Designing a nanobody against a mycobacterial anti-sigma factor

A phenylalanine sits in a loop of this anti-sigma regulatory factor from Mycobacteriaceae, and the starting nanobody surrounds it with side chains. Beside the loop, the target's strands offer a mix of charged and hydrophobic residues. Every structure and binding effect described here comes from computation, and nothing has been measured.

The target sequence: MRLHPTVFAPRISRRLVHELGDPADLPQRVVDDAAFVVGELVAESIRRRHHDVEVDIELMAGQIAVRVFDAQARTPLFDDRTDTRPARCSTAVRHLAASWGCDRFQHGWEVWAVLRSPPSRSTRTAIGGGH

The starting nanobody: QVQLQESGGGLVQAGGSLRLSCAKSGRTYTTARMGWFRQAPGKEREFVAAIHGVFGSTNYADSVKGRFTILRDKGMNTAYLQMNSLEPEDTAVYYCAARVVIPSEGRSYTFWGQGTQVTVSS

Folding the sequences together gives this model.
């Protein structure tokens, strides 16, 4: 979905996540976290750049993936520079998402996140295997 | 450390087909993208194709659209480049690349393979 760079775009993106995710067989926390994350991604993208953005939302078993990218981006979104240092994703995205990426390329940019339920298991940090 | 190994290159006649493979090994990190670049003698390295590890979306250079197809396995440990209707202009060393996210650093890095030669004779 293409969004204009307005102050309403983050709310529109959150609504889209709920419209797709609320009727799906997904935990409500996953849907709520995805809506929050997509809103933050859209808001940050518009703040940094004043161009239209594309928002992709994918529903998968037990998870939601969100992607926000430059609607005017030229192919490729994968350049050959080895020293690309992406803009940092927000702390909230990095803590909420199971996986994520924030990349700036010569001809565009992309941010994405995957939201899913955290696994239920004991921590391995108490074992002392730092290698 | 992430290592990439290309295979499947060789000599083929114009109009023929080849399938390249790229196997990623080493540390298991989230792979955002895998892709192929190529470099002909005396030319700069150019983008060929890429596939997103999460969304499965693909991008192609205009020169290969409709002839080449990029594929991946579900784990993004292997990417493939199916090359059909090969032309002499496709002759190059083909490099695999992977964009990998390192969460502890909050950064992504691109790792490169060593390349595989593709030669298309007329």
């Amino acid at each position: 979905m293409r969004l204009h760079p307005t102050v309403f775009a983050p709310r529109i993106s959150r609504r889209l996540v709920h419209e797709l995710g609320d009727p799906a067989d997904l935990p409500q926390r996953v849907v709520d976290d995805a809506a929050f994350v997509v809103g933050e991604l859209v808001a940050e993208s518009i703040r940094r750049r004043h161009h239209d953005v594309e928002v992709d939302i994918e529903l998968m078993a037990g998870q939601i993936a969100v992607r926000v990218f430059d609607a005017q981006a030229r192919t490729p979104l994968f350049d050959d520079r080895t020293d690309t240092r992406p803009a940092r994703c927000s702390t909230a995205v990095r803590h909420l998402a199971a996986s994520w990426g924030c990349d700036r390329f010569q001809h565009g940019w992309e941010v994405w996140a995957v939201l899913r339920s955290p696994p239920s298991r004991s921590t391995r940090t108490a074992i002392g295997g730092g290698h | 450390q992430v290592q990439l190994q290309e295979s499947g290159g060789g000599l083929v006649q114009a109009g023929g087909s080849l399938r390249l493979s790229c196997a990623k090994s080493g540390r298991t990190y989230t792979t955002a993208r895998m892709g192929w670049f190529r470099q002909a003698p005396g030319k700069e390295r150019e983008f060929v194709a890429a596939i997103h590890g999460v969304f499965g979306s693909t991008n192609y250079a205009d020169s290969v659209k409709g002839r080449f197809t990029i594929l991946r396995d579900k784990g993004m440990n292997t990417a493939y480049l199916q090359m059909n209707s090969l032309e002499p202009e496709d002759t190059a060393v083909y490099y695999c690349a992977a964009r990998v996210v390192i969460p502890s650093e909050g950064r992504s890095y691109t790792f490169w393979g060593q390349g595989t030669q593709v030669t298309v004779s007329s």

That phenylalanine is target F78. Numbering runs sequentially along each chain, without an antibody numbering scheme. Replacements are always in the binder, mostly in its recognition loops, CDR1 to CDR3. Each variant is compared with the parent sequence, meaning the best design so far.

1. Problem: What does R to D at position 33, in CDR1, do? Solution: It brings a large predicted loss. Binder R33 lies against target L77 and F78 and forms a salt bridge with target E110, despite the like charge of target R67 nearby. The variant cannot be placed reliably. Aspartate probably repels E110 and is too short to cover the loop.

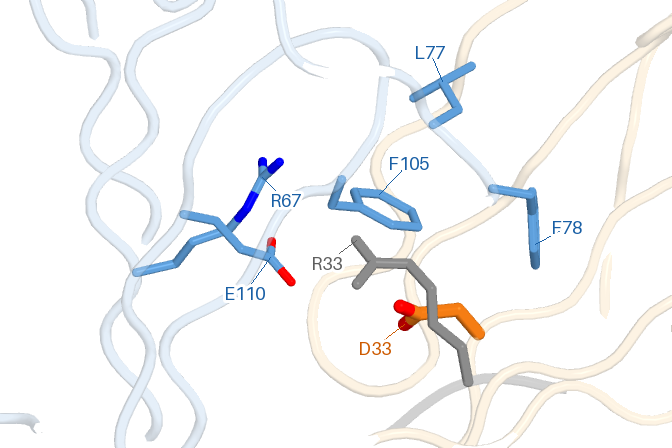
R to D at position 33 near target R67, F78 and E110, with the old side chain gray, the new one orange and target residues blue. Each close-up shows one of several predicted models, with close polar atoms joined by dashes; the text follows the consensus of the predictions, so the two can differ.

2. Problem: How does V to G at position 101, in CDR3, fare? Solution: It is far inferior by the score. The valine only grazes target W100, G101 and W112, and the variant's placement is uncertain. Such faint contacts do not explain so large a drop.

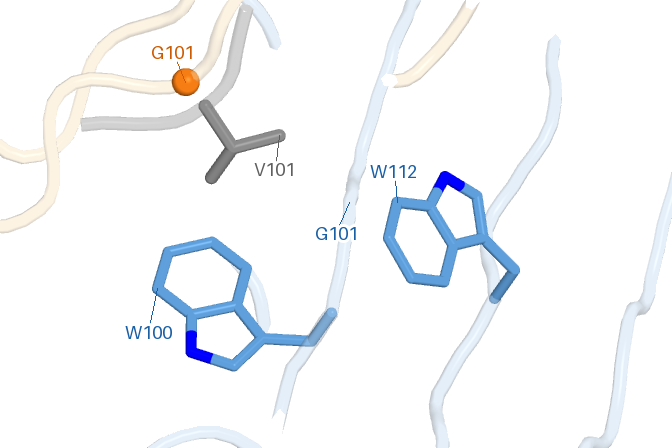
V to G at position 101, overlaid on the parent pose, with target W100, G101 and W112.

3. Problem: What follows from R to E at position 99, in CDR3? Solution: The variant is predicted to bind more weakly. Binder R99 rests on target F78, hydrogen-bonds to target T84 and pairs with target D103. No dependable pose emerges, but glutamate would presumably turn that last attraction into repulsion.

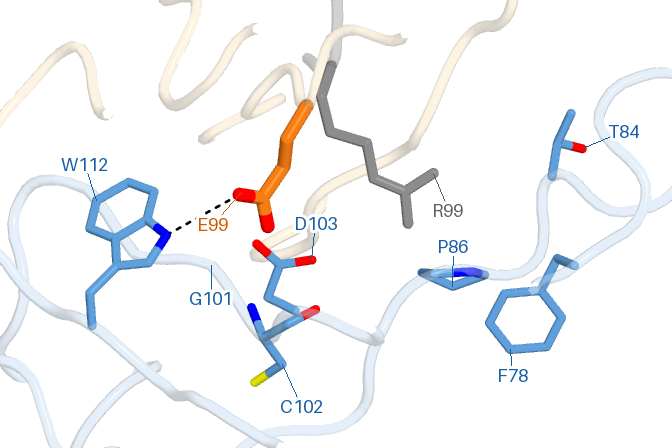
R to E at position 99, with target F78, T84 and D103.

4. Problem: What about T to I at position 30, R to G at 33, G to A at 35 and A to V at 50? Solution: Together they give a predicted loss. In the parent sequence, binder T30 touches target W112, while binder G35 and A50 border target F78. The new binding mode is unresolved. Losing the R33 salt bridge may matter, though no replacement is isolated.

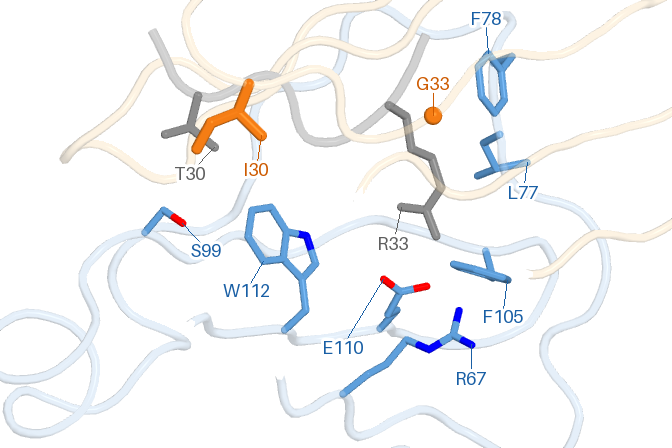
R to G at position 33 and T to I at 30, with target F78, E110 and W112.

5. Problem: How does CDR3 respond to R to S at position 99, P to G at 103 and R to Y at 107? Solution: The variant is inferior by the score. Binder P103 only brushes target W100, and binder R107 skims target R85 and P86. With no trustworthy pose, one plausible cause among several is that serine cannot replace the salt bridge of binder R99.

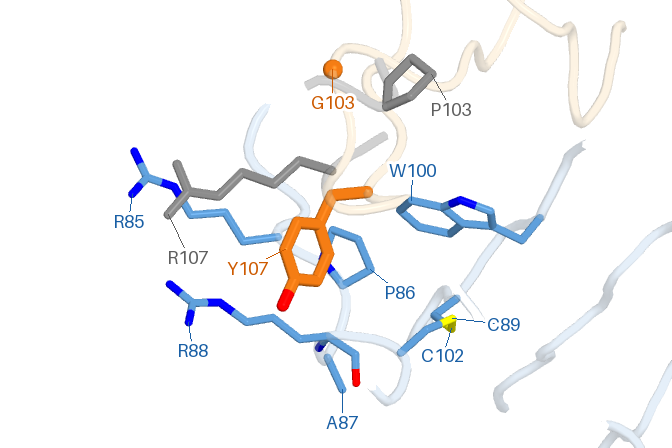
R to Y at position 107 and P to G at 103, overlaid on the parent pose, with target R85, P86 and W100.

6. Problem: What comes of A to V at position 50, V to I at 54, A to S at 98 and V to L at 101? Solution: Predicted binding is much weaker. Binder A50 and A98 flank target F78, and binder V54 meets target W112 and V114. Every new side chain is larger, so crowding is possible, but the variant has no settled pose to show it.

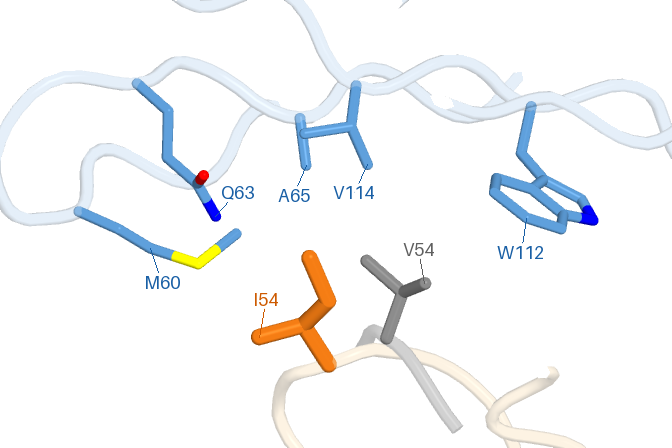
V to I at position 54, overlaid on the parent pose, with target M60, W112 and V114.

7. Problem: How does CDR2 take H to W at position 52, F to R at 55 and S to D at 57? Solution: The result is a large predicted loss. Binder H52 hydrogen-bonds to target E110, binder S57 does so to target R67, and binder F55 lies across the strands. The variant's position is unclear, and any of these contacts could be the costly one to disturb.

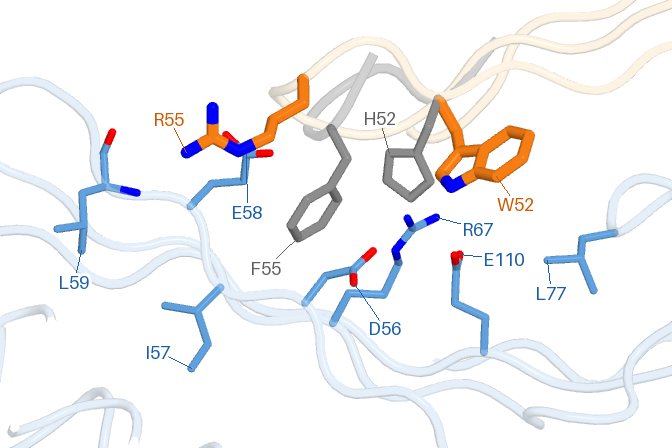
F to R at position 55 and H to W at 52, overlaid on the parent pose, with target E58, R67 and E110.

8. Problem: What does F to N at position 55 do alone? Solution: The variant is predicted to bind far more weakly. The phenyl ring covers target D56, E58, A65, V66, R67 and W112, and without it no reliable pose is found. Even charged side chains have carbon stems, so this patch likely suits a broad ring better than a small amide.

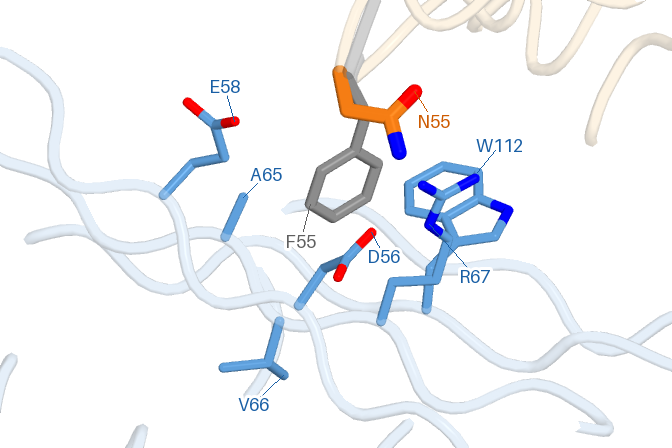
F to N at position 55, overlaid on the parent pose, with target E58, A65, R67 and W112.

9. Problem: What happens with G to A at position 53, G to D at 106 and S to H at 108? Solution: They yield a predicted gain and become the parent sequence. Binder G106 hardly reaches target W100, whereas D106 forms salt bridges with target R88 and R94. Binder H108 trades serine's hydrogen bond to target D103 for packing along target G101 to D103 and a hydrogen bond to the C102 backbone. Position 53 still makes no lasting contact, and binder N59 leaves target T75. The new CDR3 contacts may be responsible, but credit cannot be divided.

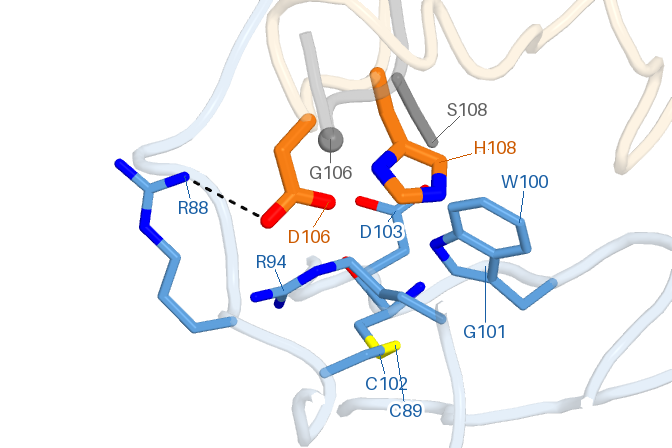
S to H at position 108 and G to D at 106, with target R88, R94, C102 and D103.

10. Problem: What is the effect of R to W at position 99? Solution: It is inferior by the score, so arginine stays. Tryptophan lies against target P76, L77, F78 and D103, but gives up the D103 salt bridge and a hydrogen bond to the target R81 backbone. Binder R33 leaves target L77 for D103 and F105. Extra packing apparently does not make up for arginine's polar contacts.

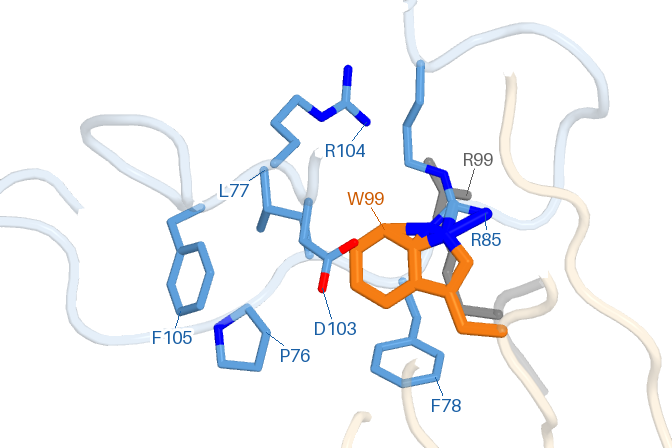
R to W at position 99, with target P76, L77, F78 and D103.

11. Problem: What about V to L at position 54, F to I at 55, A to G at 98 and R to G at 99? Solution: This variant falls far below the parent sequence by the score. Its pose is undetermined. Removing both the ring on the target strands and the arginine that pairs with target D103 probably hurts, in line with the single replacements at 55 and 99.

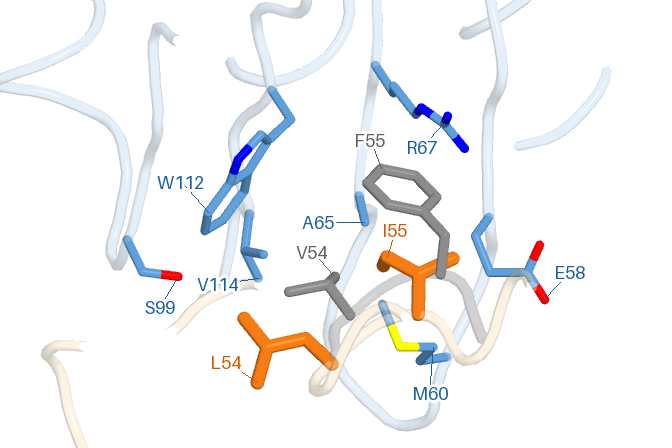
F to I at position 55 and V to L at 54, overlaid on the parent pose, with target A65, W112 and V114.

12. Problem: How does T to R at position 110, in CDR3, fare? Solution: It is predicted to bind more tightly and is carried forward. The threonine's backbone hydrogen-bonds to that of target T82. The arginine instead lies along target F78 and D80, bonding to the F78 backbone and, through its own backbone, to D80. Binder R33 shifts from target L77 to P76, D103 and F105, and binder T30 loosens from target W112. A closer hold on the loop may explain the gain.

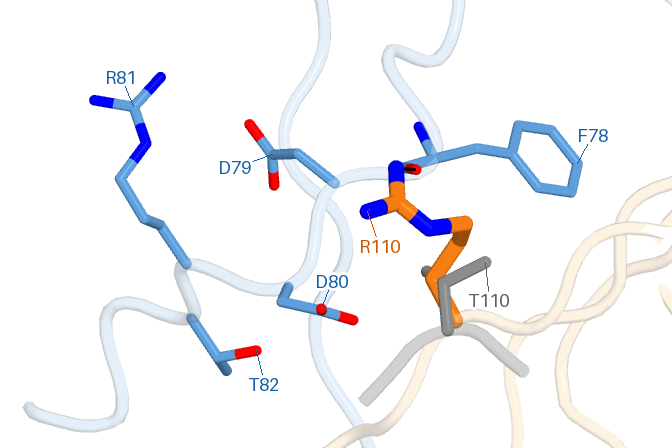
T to R at position 110, with target F78, D80 and T82.

13. Problem: What does A to L at position 50, in CDR2, do? Solution: The predicted loss is large. Alanine's methyl group sits directly against target F78, and the leucine variant cannot be positioned with confidence. There seems to be little spare room, which also fits the losses in variants carrying valine here.

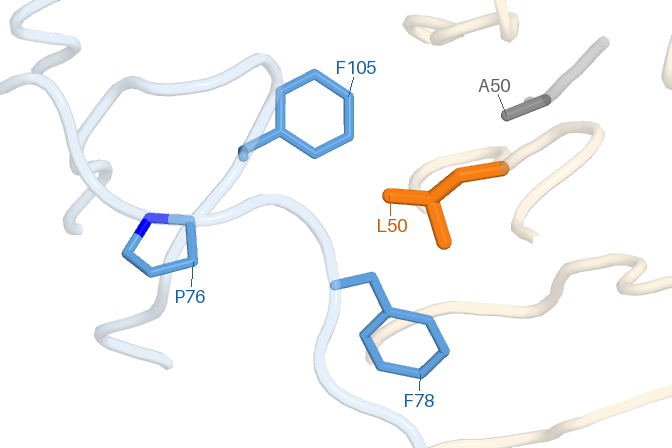
A to L at position 50, with target P76, F78 and F105.

14. Problem: What follows from A to Y at position 98, in CDR3? Solution: Binding is predicted to weaken greatly. The alanine has only glancing contact with target F78, and the variant's placement is unreliable. That contact explains little, though tyrosine might disturb the base of the binder's loop.

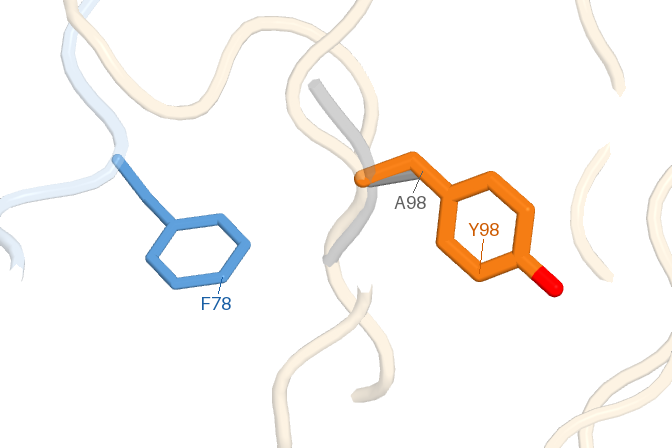
A to Y at position 98, overlaid on the parent pose, with target F78.

15. Problem: What comes of R to S at position 33, M to E at 34, S to W at 57 and D to R at 106? Solution: The variant is much inferior by the score. It removes binder R33's salt bridges to target D103 and E110, along with binder S57's hydrogen bond to target R67. It also reverses the charge at 106, beside target W100. Without a dependable pose, no single cause stands out.

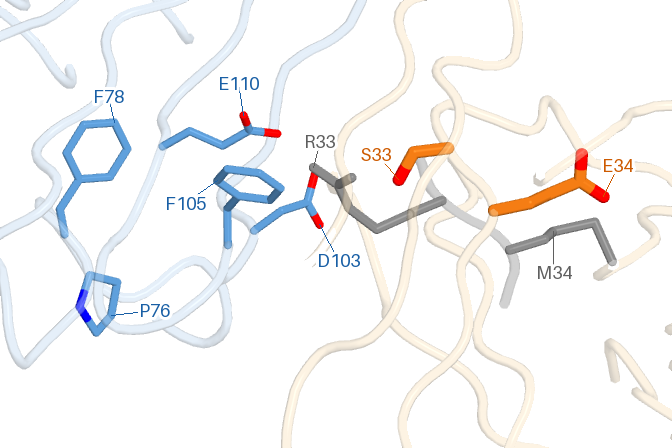
R to S at position 33 and M to E at 34, with target F78, D103 and E110.

16. Problem: How about M to W at position 34, H to N at 52, F to K at 55 and A to V at 98? Solution: A large predicted loss follows. Binder M34 and A98 lie at the fringe of target F78, while binder H52 and F55 both meet target W112. The pose is again unresolved, and losing the ring at 55 is a likely contributor.

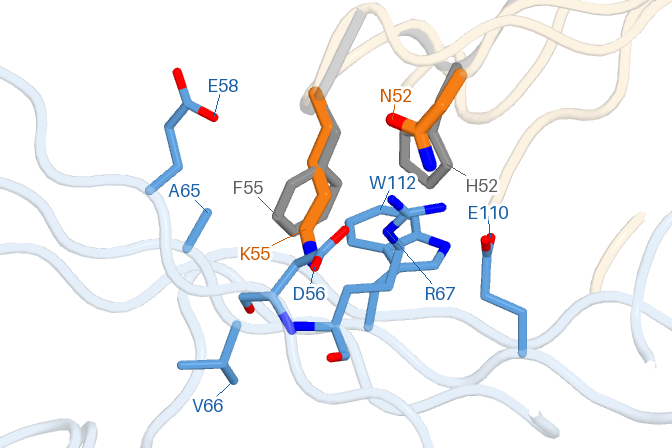
F to K at position 55 and H to N at 52, overlaid on the parent pose, with target E58, R67 and W112.

17. Problem: What happens with T to S at position 30, V to G at 101, Y to K at 109 and R to T at 110? Solution: The variant is superior by the score and becomes the parent sequence. Positions 30 and 101 lose their faint contacts, and position 109 still just grazes target D80. The restored threonine touches target F78 and hydrogen-bonds to D80 through backbone and side chain. Binder R99 gains a salt bridge with D80, while binder H108 slips off target G101 and C102. The D80 contacts may drive the gain. Glycine at 101 and threonine at 110 each lost an earlier comparison, so their effects appear to depend on context.

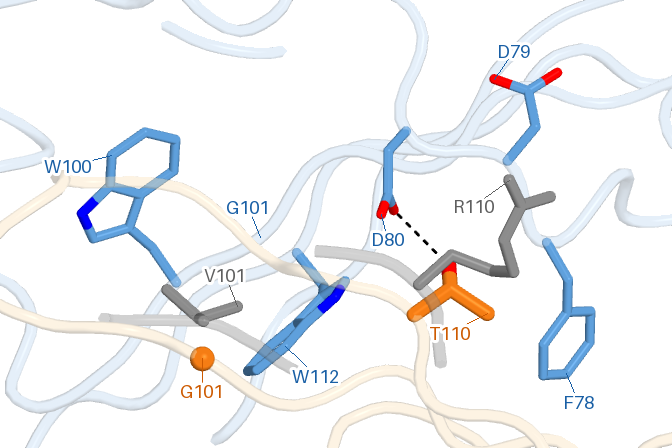
R to T at position 110 and V to G at 101, with target F78, D80 and W100.

This last variant is the best overall, far superior to the start by the score, although its predicted interface is only moderately certain. It carries S30, A53, G101, D106, H108 and K109.

The final nanobody: QVQLQESGGGLVQAGGSLRLSCAKSGRTYSTARMGWFRQAPGKEREFVAAIHAVFGSTNYADSVKGRFTILRDKGMNTAYLQMNSLEPEDTAVYYCAARVGIPSEDRHKTFWGQGTQVTVSS

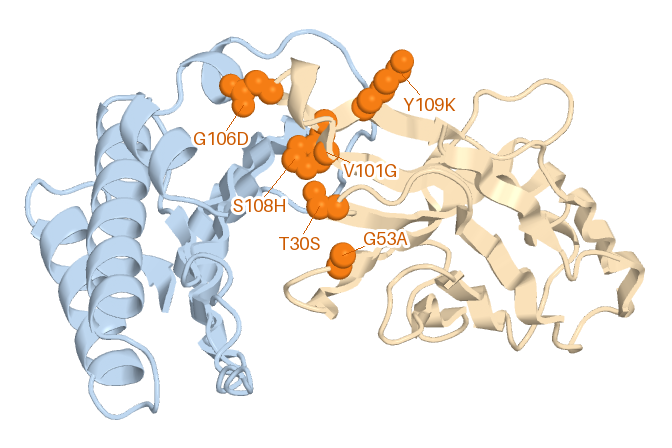
The final complex, with the target pale blue, the binder pale orange and side chains that differ from the start as orange spheres.

What does this target want? The predictions favor a snug pocket for target F78, lined by binder F37, A50 and A97, with position 50 kept small. They favor arginines at binder positions 33 and 99, which flank that ring and pair with target D80, D103 and E110. On the strands, they favor phenylalanine at binder position 55, with binder H52 and V54 against target W112.

Less firmly, they support aspartate at binder position 106, facing target R94, and a residue at 110 that hydrogen-bonds to target D80. The replacements to avoid are acids in place of either arginine, loss of the ring at 55, and bulky side chains at 50 or 98.